The target was a winged helix-turn-helix transcriptional regulator from Actinomycetota, possibly one domain of it: MTDDALERVGTALADPTRRRILLVLLDRGAYPAELADALGAGRTNISNHLACLRGCGLVRATREGRQVRYELSSPRLAHALADLIDLELEVEQHHNDLDGRG

The starting binder was a 116-residue nanobody (VHH): EVKLVESGGGLVQPGGSLRLSCAASGSGIILINMGWYRQTPGKQRDLVADILLTGIINYGDSVKGRFTISRDNTKNTVYLQMNSLKPEDTAVYYCYGKYTKYVEYWGQGTQVTVSS

Folding the sequences together gives this model.
Amino acid sequence: MTDDALERVGTALADPTRRRILLVLLDRGAYPAELADALGAGRTNISNHLACLRGCGLVRATREGRQVRYELSSPRLAHALADLIDLELEVEQHHNDLDGRG
Amino acid sequence: EVKLVESGGGLVQPGGSLRLSCAASGSGIILINMGWYRQTPGKQRDLVADILLTGIINYGDSVKGRFTISRDNTKNTVYLQMNSLKPEDTAVYYCYGKYTKYVEYWGQGTQVTVSS
């Protein structure tokens, strides 16, 4: 991964909504309306984040009639994100137990 | 490396309840999706329920309202509470989990039999 690619991924992951979008797309492709509904977020907000993710090269958009389906741009990205989540969630699970008190 | 171990299957009377559990074992792998499929002989596996790491849940139409899925992310374990069981719920229930949409793991299956 080039330094530029690391910067793009880092920028994308800095926002909580973009992280939640990527988690859904890690499971399956989705339409913007589905993402908005699933995440409890506004449609404009989701569309803006998808545009950012697309511009950064992390998601791809496929036209399906009047709708546009989004998915992660590559299997390599999917595996990288899953590996990061595995490390983060292992620490967060123990840390969340402590944080859940305060 | 990741192994899914189901428990809780068995024989139950119509109207009864069972609780299935499935634990993922392996070096700290967090599965983004965990759930249950079921299969009767000669048929395709059908989704029973799944639950994403985000808490998003899907149920198969035939079990909605009767089954409840939950997960404990600290234990990498998914649970299926099955209430109001019917003879048509008789099947082998398979735990499954996704690391990504490209990498899936399956349990060996547990028999659930609903018979008077």
């Amino acid at each position: 991964m080039t330094d530029d690619a690391l910067e793009r991924v880092g920028t994308a992951l800095a926002d909580p909504t973009r992280r939640r979008i990527l988690l859904v797309l890690l499971d399956r492709g989705a339409y913007p309306a589905e993402l908005a509904d699933a995440l409890g977020a506004g449609r404009t907000n989701i569309s803006n984040h998808l545009a950012c993710l697309r511009g950064c090269g992390l998601v791809r958009a496929t036209r399906e009639g009047r709708q546009v389906r989004y998915e992660l741009s590559s299997p390599r990205l999917a595996h990288a994100l899953a590996d990061l989540i595995d490390l983060e969630l292992e620490v967060e699970q123990h840390h969340n137990d402590l944080d859940g008190r305060g | 490396e990741v192994k899914l171990v189901e428990s809780g299957g068995g024989l139950v009377q119509p109207g009864g309840s069972l609780r299935l559990s499935c634990a993922a074992s392996g070096s700290g792998i967090i599965l983004i999706n965990m759930g249950w499929y079921r299969q009767t002989p000669g048929k395709q596996r059908d989704l029973v329920a799944d639950i994403l790491l985000t808490g998003i849940i899907n149920y198969g139409d035939s079990v909605k309202g009767r089954f409840t899925i939950s997960r404990d992310n600290t234990k990498n374990t998914v649970y299926l509470q099955m209430n109001s069981l019917k003879p048509e719920d008789t099947a082998v229930y398979y735990c499954y989990g996704k690391y990504t949409k490209y990498v899936e793991y399956w349990g060996q299956g547990t028999q659930v039999t609903v018979s008077s």

The site was largely helical. One stretch of the target ran from Arg20 to Arg28 and included Leu23, Val24, Leu26 and Asp27, while another ran from Ser74 to Glu88 and included Pro75, Ala78, His79, Ala82, Asp83 and Asp86. Helical Ala38 and Leu39 and the strand residues Arg60, Arg69 and Glu71 completed it. Residues are numbered sequentially along each chain, without an antibody scheme. All structures were models, and every effect on binding was computed from them rather than measured.

The first trial was I30R in CDR1, and predicted binding to the target got better. Both isoleucine and arginine hydrogen-bonded to the target's Asp86 through their backbone, so the contacts did not explain the gain. A positive side chain may simply have suited this acidic part of the target. The edit was kept.

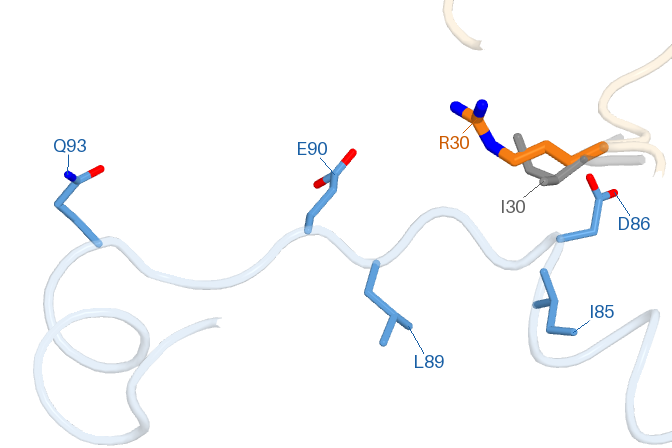
I30R near the target's Ile85, Asp86 and Glu90, with the old side chain gray, the new one orange and target residues blue. Each close-up shows one of several predicted models, with close polar atoms joined by dashes; only those that persist from model to model count as bonds in the text.

Next door, I29L was predicted to be about equivalent to the best design so far. The backbone hydrogen bond to the target's Asp86 survived, as might be expected when an interaction uses the main chain and the side chain is swapped for its isomer. Ile29 stayed.

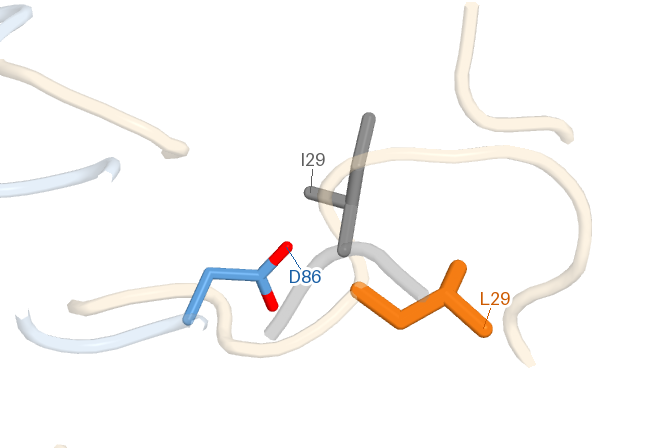
I29L beside the target's Asp86.

The predicted call for D50E in CDR2 was no change in binding. The binder's Asp50 had no consistent contact with the target, and the longer glutamate came near the target's Asp27, another negative charge. That offered no obvious benefit, and the edit was not adopted.

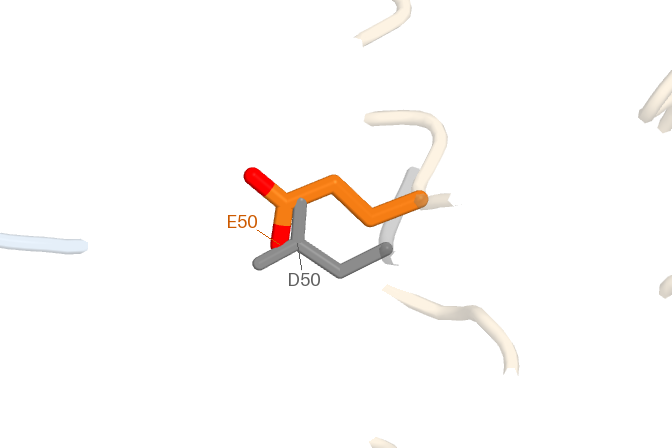
D50E, with no target residue close enough to be drawn.

G28I left the binder neither more nor less potent in the prediction. Glycine only grazed the target's Asp86, and isoleucine did the same. The added bulk apparently found nothing to pack against, so Gly28 remained.

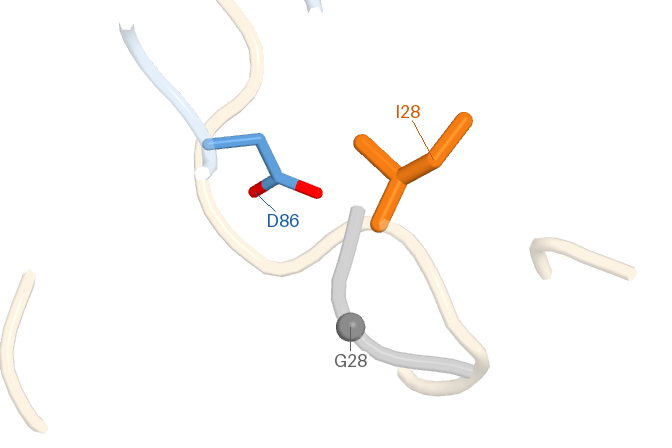
G28I next to the target's Asp86.

With T100N in CDR3, predicted binding was enhanced. Threonine had rested against the target's Leu26 and Ala78. Asparagine held on to both and added a hydrogen bond to the target's His79. Its amide reaches farther than threonine's hydroxyl, which probably let it find a polar partner without giving up the packing. Asn100 was carried forward.

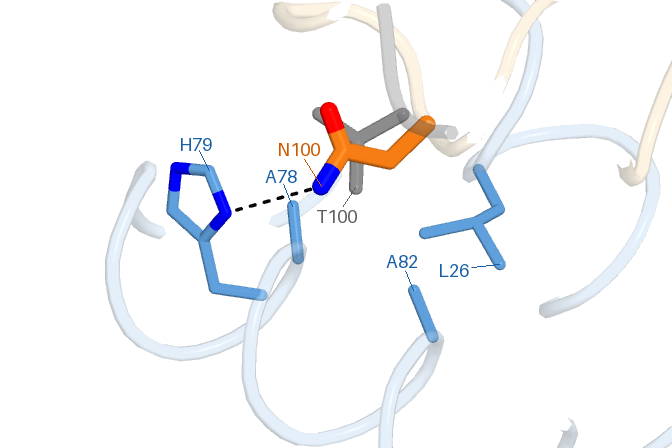
T100N among the target's Leu26, Ala78, His79 and Ala82.

When L53F, N100W and V103Q were made together, predicted binding got far worse, and the complex could not be modelled with confidence. Beforehand, the binder's Leu53 and Val103 had only brushed the target's Ile85 and His79, respectively, while Asn100 sat against Leu26 and Ala78 and bonded to His79. Tryptophan may have been too large for that spot, but no single edit could be blamed. All three were dropped.

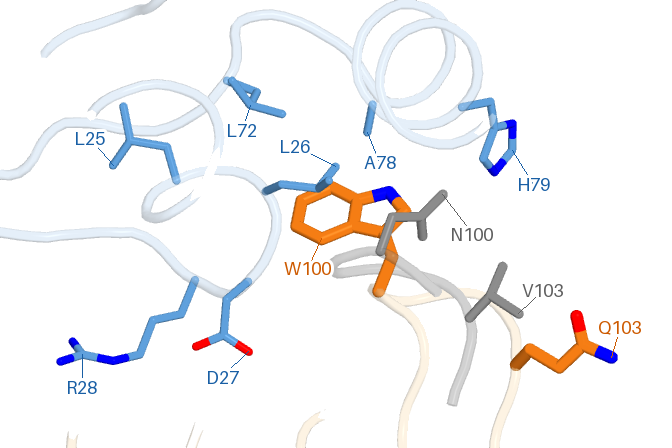
N100W and V103Q near the target's Leu26, Asp27, Ala78 and His79.

Y102H was predicted to be far weaker than the best design so far. The binder's Tyr102 had lain against the target's Pro75 and Ala78, the kind of small nonpolar surface that an aromatic ring covers well. Histidine is smaller and more polar and may have covered it poorly, although the model gave no reliable placement from which to read new contacts. Tyr102 was retained.

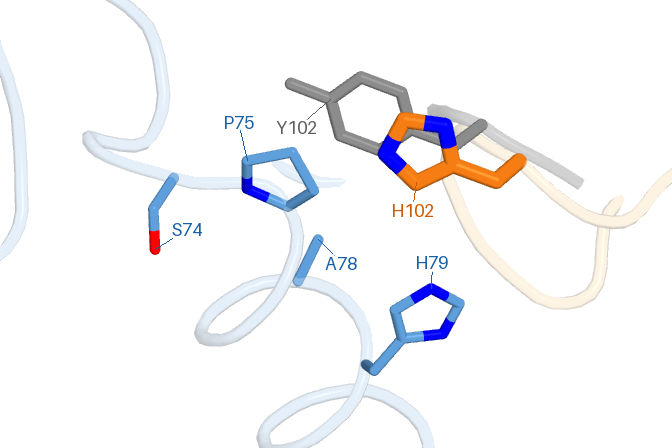
Y102H by the target's Ser74, Pro75, Ala78 and His79.

For K101H, the computed call was a loss. Lysine had made a backbone-to-backbone hydrogen bond with the target's Leu26 and a salt bridge with its Glu71. Histidine preserved the first, bonded to the backbone of the target's Asp27 and packed against Asp27 and Arg28, while the binder's Ile32 picked up the target's Leu23. The salt bridge was gone, however, and the new contacts apparently did not make up for it. Lys101 stayed.

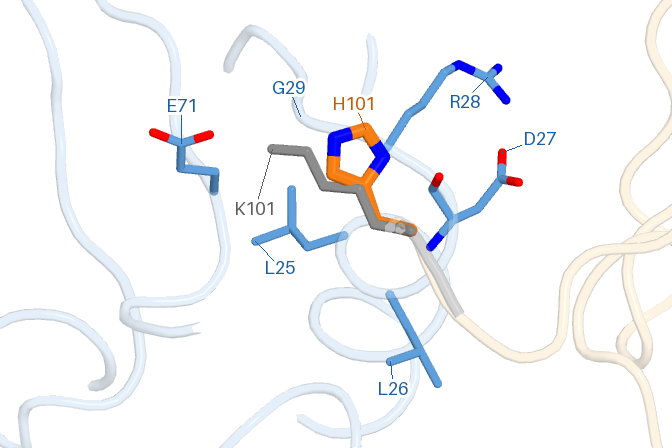
K101H near the target's Leu26, Asp27, Arg28 and Glu71.

Together, L52F, L53E and Y99D rendered the binder far less potent in the prediction, leaving no trustworthy model of the complex. The binder's Leu52 had packed against the target's Val24, and Leu53 had skimmed Ile85. Its Tyr99 had rested on the target's Ala82 and Asp86, hydrogen-bonding to the Asp83 side chain and to the backbones of Ala82 and Asp83. An aspartate there could have been repelled by those acids, but the trial did not separate that from the two CDR2 edits. None was kept.

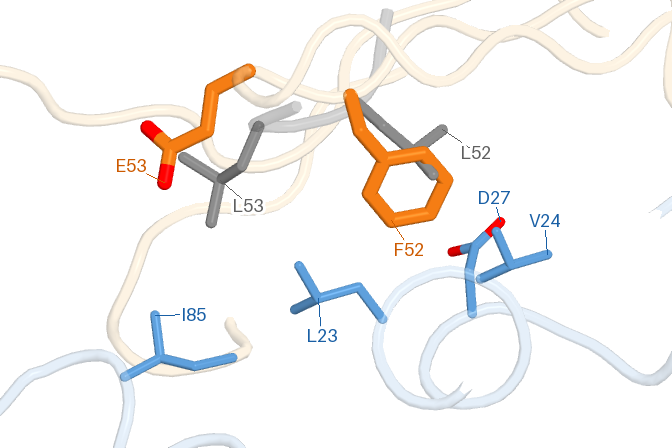
L52F and L53E with the target's Leu23, Val24, Asp27 and Ile85.

The I32V mutant in CDR1 showed enhanced binding in the model. Valine packed against the target's Leu26 and Asp27 just as isoleucine had, so the contacts gave no direct explanation. Removing a methyl group while keeping the branch near the backbone may have eased a tight fit. Val32 joined the best design so far.

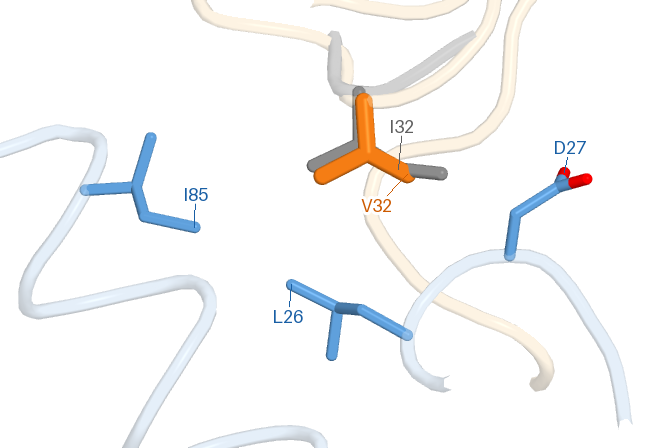
I32V against the target's Leu26, Asp27 and Ile85.

As for T54I in CDR2, predicted binding got better. Threonine had touched the target's Leu23, and isoleucine reached both Leu23 and Arg20. Trading a hydroxyl for more hydrocarbon plausibly suited a surface formed by a leucine and the nonpolar stem of an arginine. The edit was carried forward.

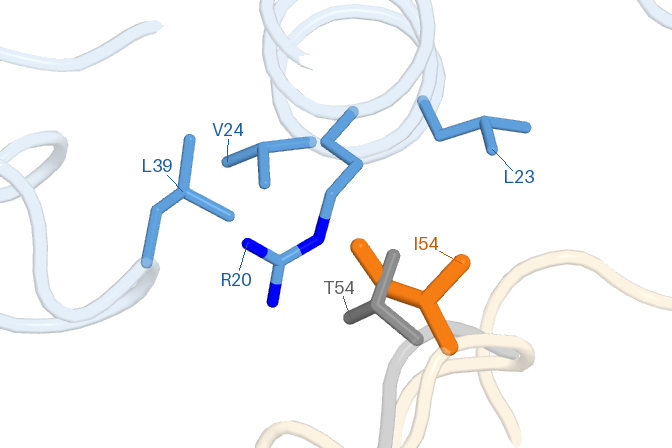
T54I among the target's Arg20, Leu23, Val24 and Leu39.

Set against the best design so far, V32L was predicted to be far weaker. Leucine kept valine's packing on the target's Leu26 and Asp27 and added Leu23, and the binder's Lys101 no longer lay near the like-charged Arg69 of the target. Neither change accounted for a loss. Since valine had also outdone isoleucine, the likeliest reading was that space was limited and that leucine, branching farther out, fitted it especially badly. Val32 remained.

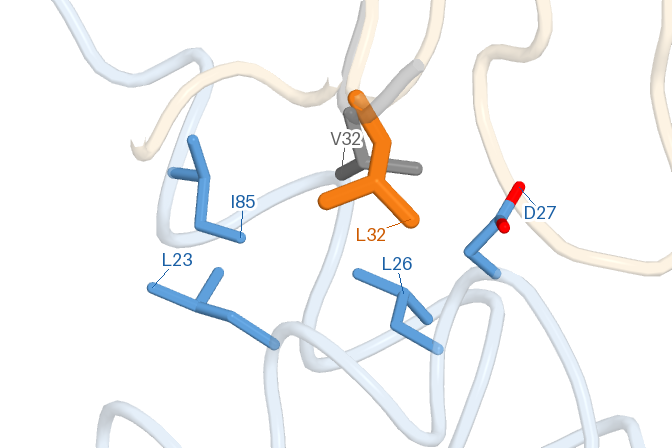
V32L with the target's Leu23, Leu26, Asp27 and Ile85.

D50E was tried again on the updated design, and the predicted call was no change. Where aspartate had no lasting contact, glutamate now formed a salt bridge with the target's Arg28 but still lay near its Asp27. Attraction and repulsion may have roughly cancelled. Asp50 was left in place.

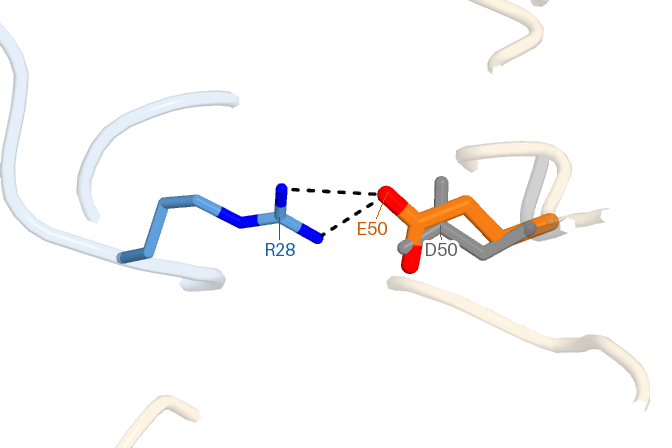
D50E beside the target's Arg28.

Y99F made the binder less potent in the prediction. Phenylalanine packed against the target's His79, Ala82 and Asp83, but it lost tyrosine's contact with Asp86 and the hydrogen bonds to Asp83 and the nearby target backbone. The two side chains differ only by a hydroxyl, which suggested that a ring alone was not enough and that this acidic patch favored a polar partner. The edit was dropped.

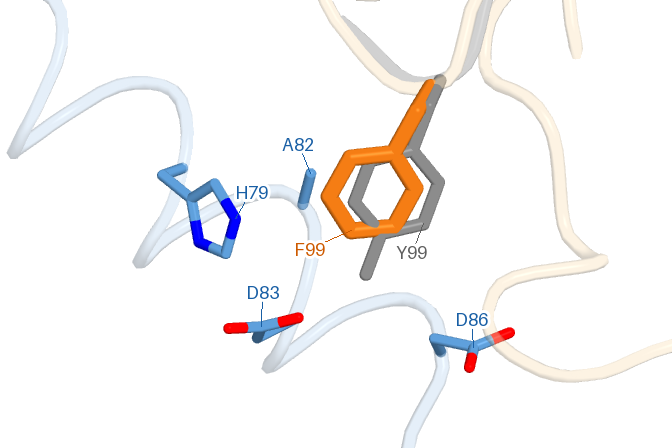
Y99F facing the target's His79, Ala82, Asp83 and Asp86.

With K98R in CDR3, predicted binding was essentially preserved. Both lysine and arginine formed a salt bridge with the target's Asp27 and a hydrogen bond to its backbone. Arginine also packed against that residue, to no clear advantage. Either positive side chain seemed to serve, and Lys98 stayed.

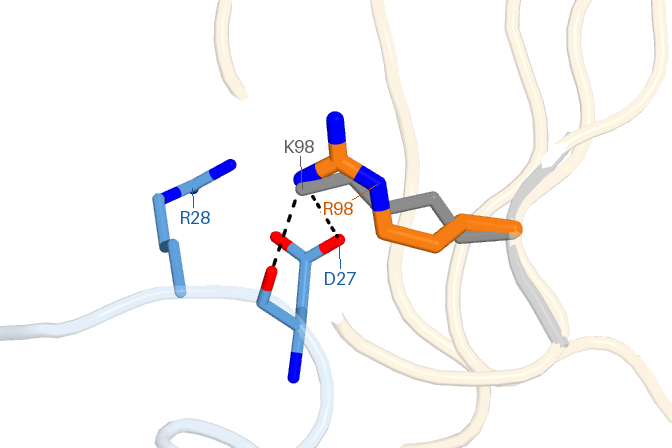
K98R near the target's Asp27 and Arg28.

When it came to Y99K, modelled binding stayed about where it was. Lysine still lay against the target's Ala82, but it exchanged tyrosine's hydrogen bonds and Asp86 contact for a salt bridge with the target's Asp83. Charge pairing apparently compensated where phenylalanine's packing had not. With no gain, the edit was not taken up.

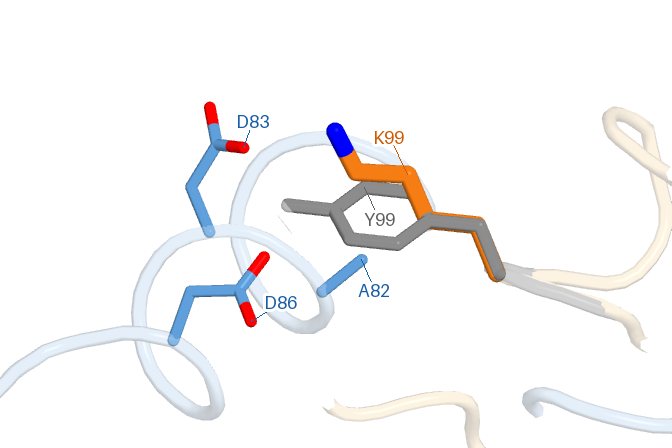
Y99K facing the target's Ala82, Asp83 and Asp86.

N33Q in CDR1 came out weaker in the prediction than the best design so far. Asparagine and glutamine each hydrogen-bonded to and packed against the target's Asp27, so the contacts left the loss unexplained. The extra methylene may have made the same bond harder to form without strain. Asn33 was retained.

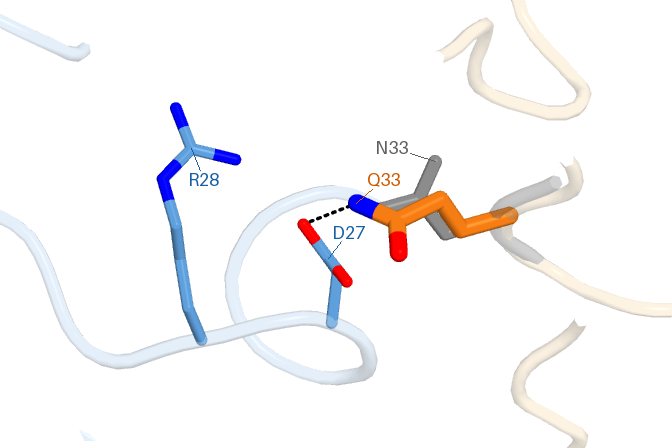
N33Q next to the target's Asp27 and Arg28.

For I29T, D50E and Y99R together, the predicted call was a gain. Arginine gave up tyrosine's hydrogen bonds but stayed against the target's Ala82 and formed salt bridges with both Asp83 and Asp86. The binder's Glu50 again paired with the target's Arg28 while sitting near Asp27. Threonine lost the backbone hydrogen bond that Ile29 had made to the target's Asp86 and now only grazed it. The binder's Gly28 also lost a backbone bond to that residue, and Arg30 stopped packing against it. Arginine's reach to both acids was an appealing explanation, given that D50E alone had been neutral, but neither Y99R nor I29T was tried alone, so the credit belonged to the set. All three edits were kept.

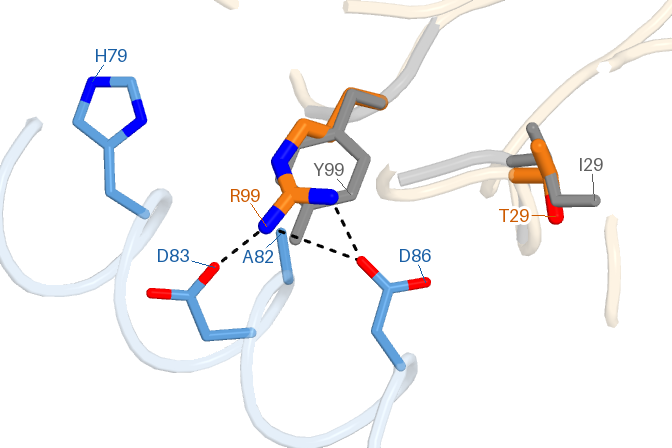
Y99R and I29T with the target's His79, Ala82, Asp83 and Asp86.

This was the best design overall. It carried I29T, I30R, I32V, D50E, T54I, Y99R and T100N, had a confidently modelled interface, and was predicted to bind far better than the starting nanobody.

Its sequence was: EVKLVESGGGLVQPGGSLRLSCAASGSGTRLVNMGWYRQTPGKQRDLVAEILLIGIINYGDSVKGRFTISRDNTKNTVYLQMNSLKPEDTAVYYCYGKRNKYVEYWGQGTQVTVSS

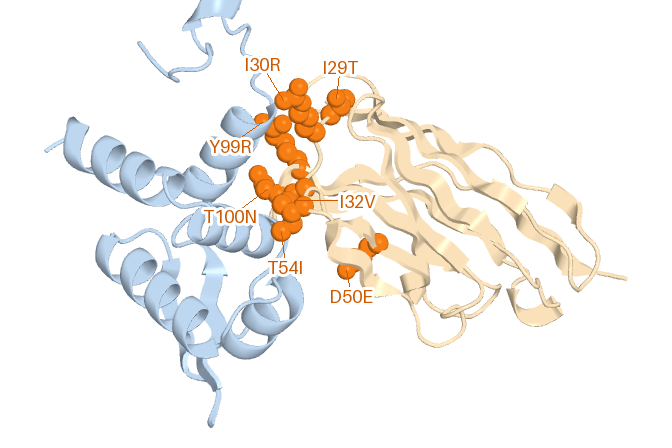
The whole final complex, with the target pale blue, the binder pale orange and the side chains that differ from the start shown as orange spheres.

Taken together, the predictions favored a binder that met the target's acids with positive or hydrogen-bonding side chains. The target's Asp27 was served by a short amide at binder position 33 and by lysine or arginine at 98, and its Glu71 by lysine at 101. Facing the target's Asp83 and Asp86, position 99 did equally well with tyrosine or lysine, and arginine was part of the best combination. Arginine was also preferred to isoleucine at 30, where in the final model it packed against the target's Ile85 and bonded to the backbones of Ile85 and Leu87.

On the target's nonpolar surfaces, the predictions favored carefully matched sizes: valine at binder position 32 against Leu26, isoleucine at 54 against Leu23 and the Arg20 stem, and tyrosine at 102 over Pro75 and Ala78. Asparagine at 100 combined such packing with a hydrogen bond to the target's His79. The binder's Leu52 and Ile56 covered the target's Val24 and Ala38, though neither was varied alone, and single edits at 28, 29 and 50 made little difference.

The predictions argued against lengthening the side chains at 32 or 33, putting histidine at 101 or 102, and leaving 99 with a purely nonpolar ring. They also disfavored the combinations that included tryptophan at 100 or aspartate at 99, without showing which edit was responsible. Extra contacts did not make up for a lost charge pair or an apparently poor fit.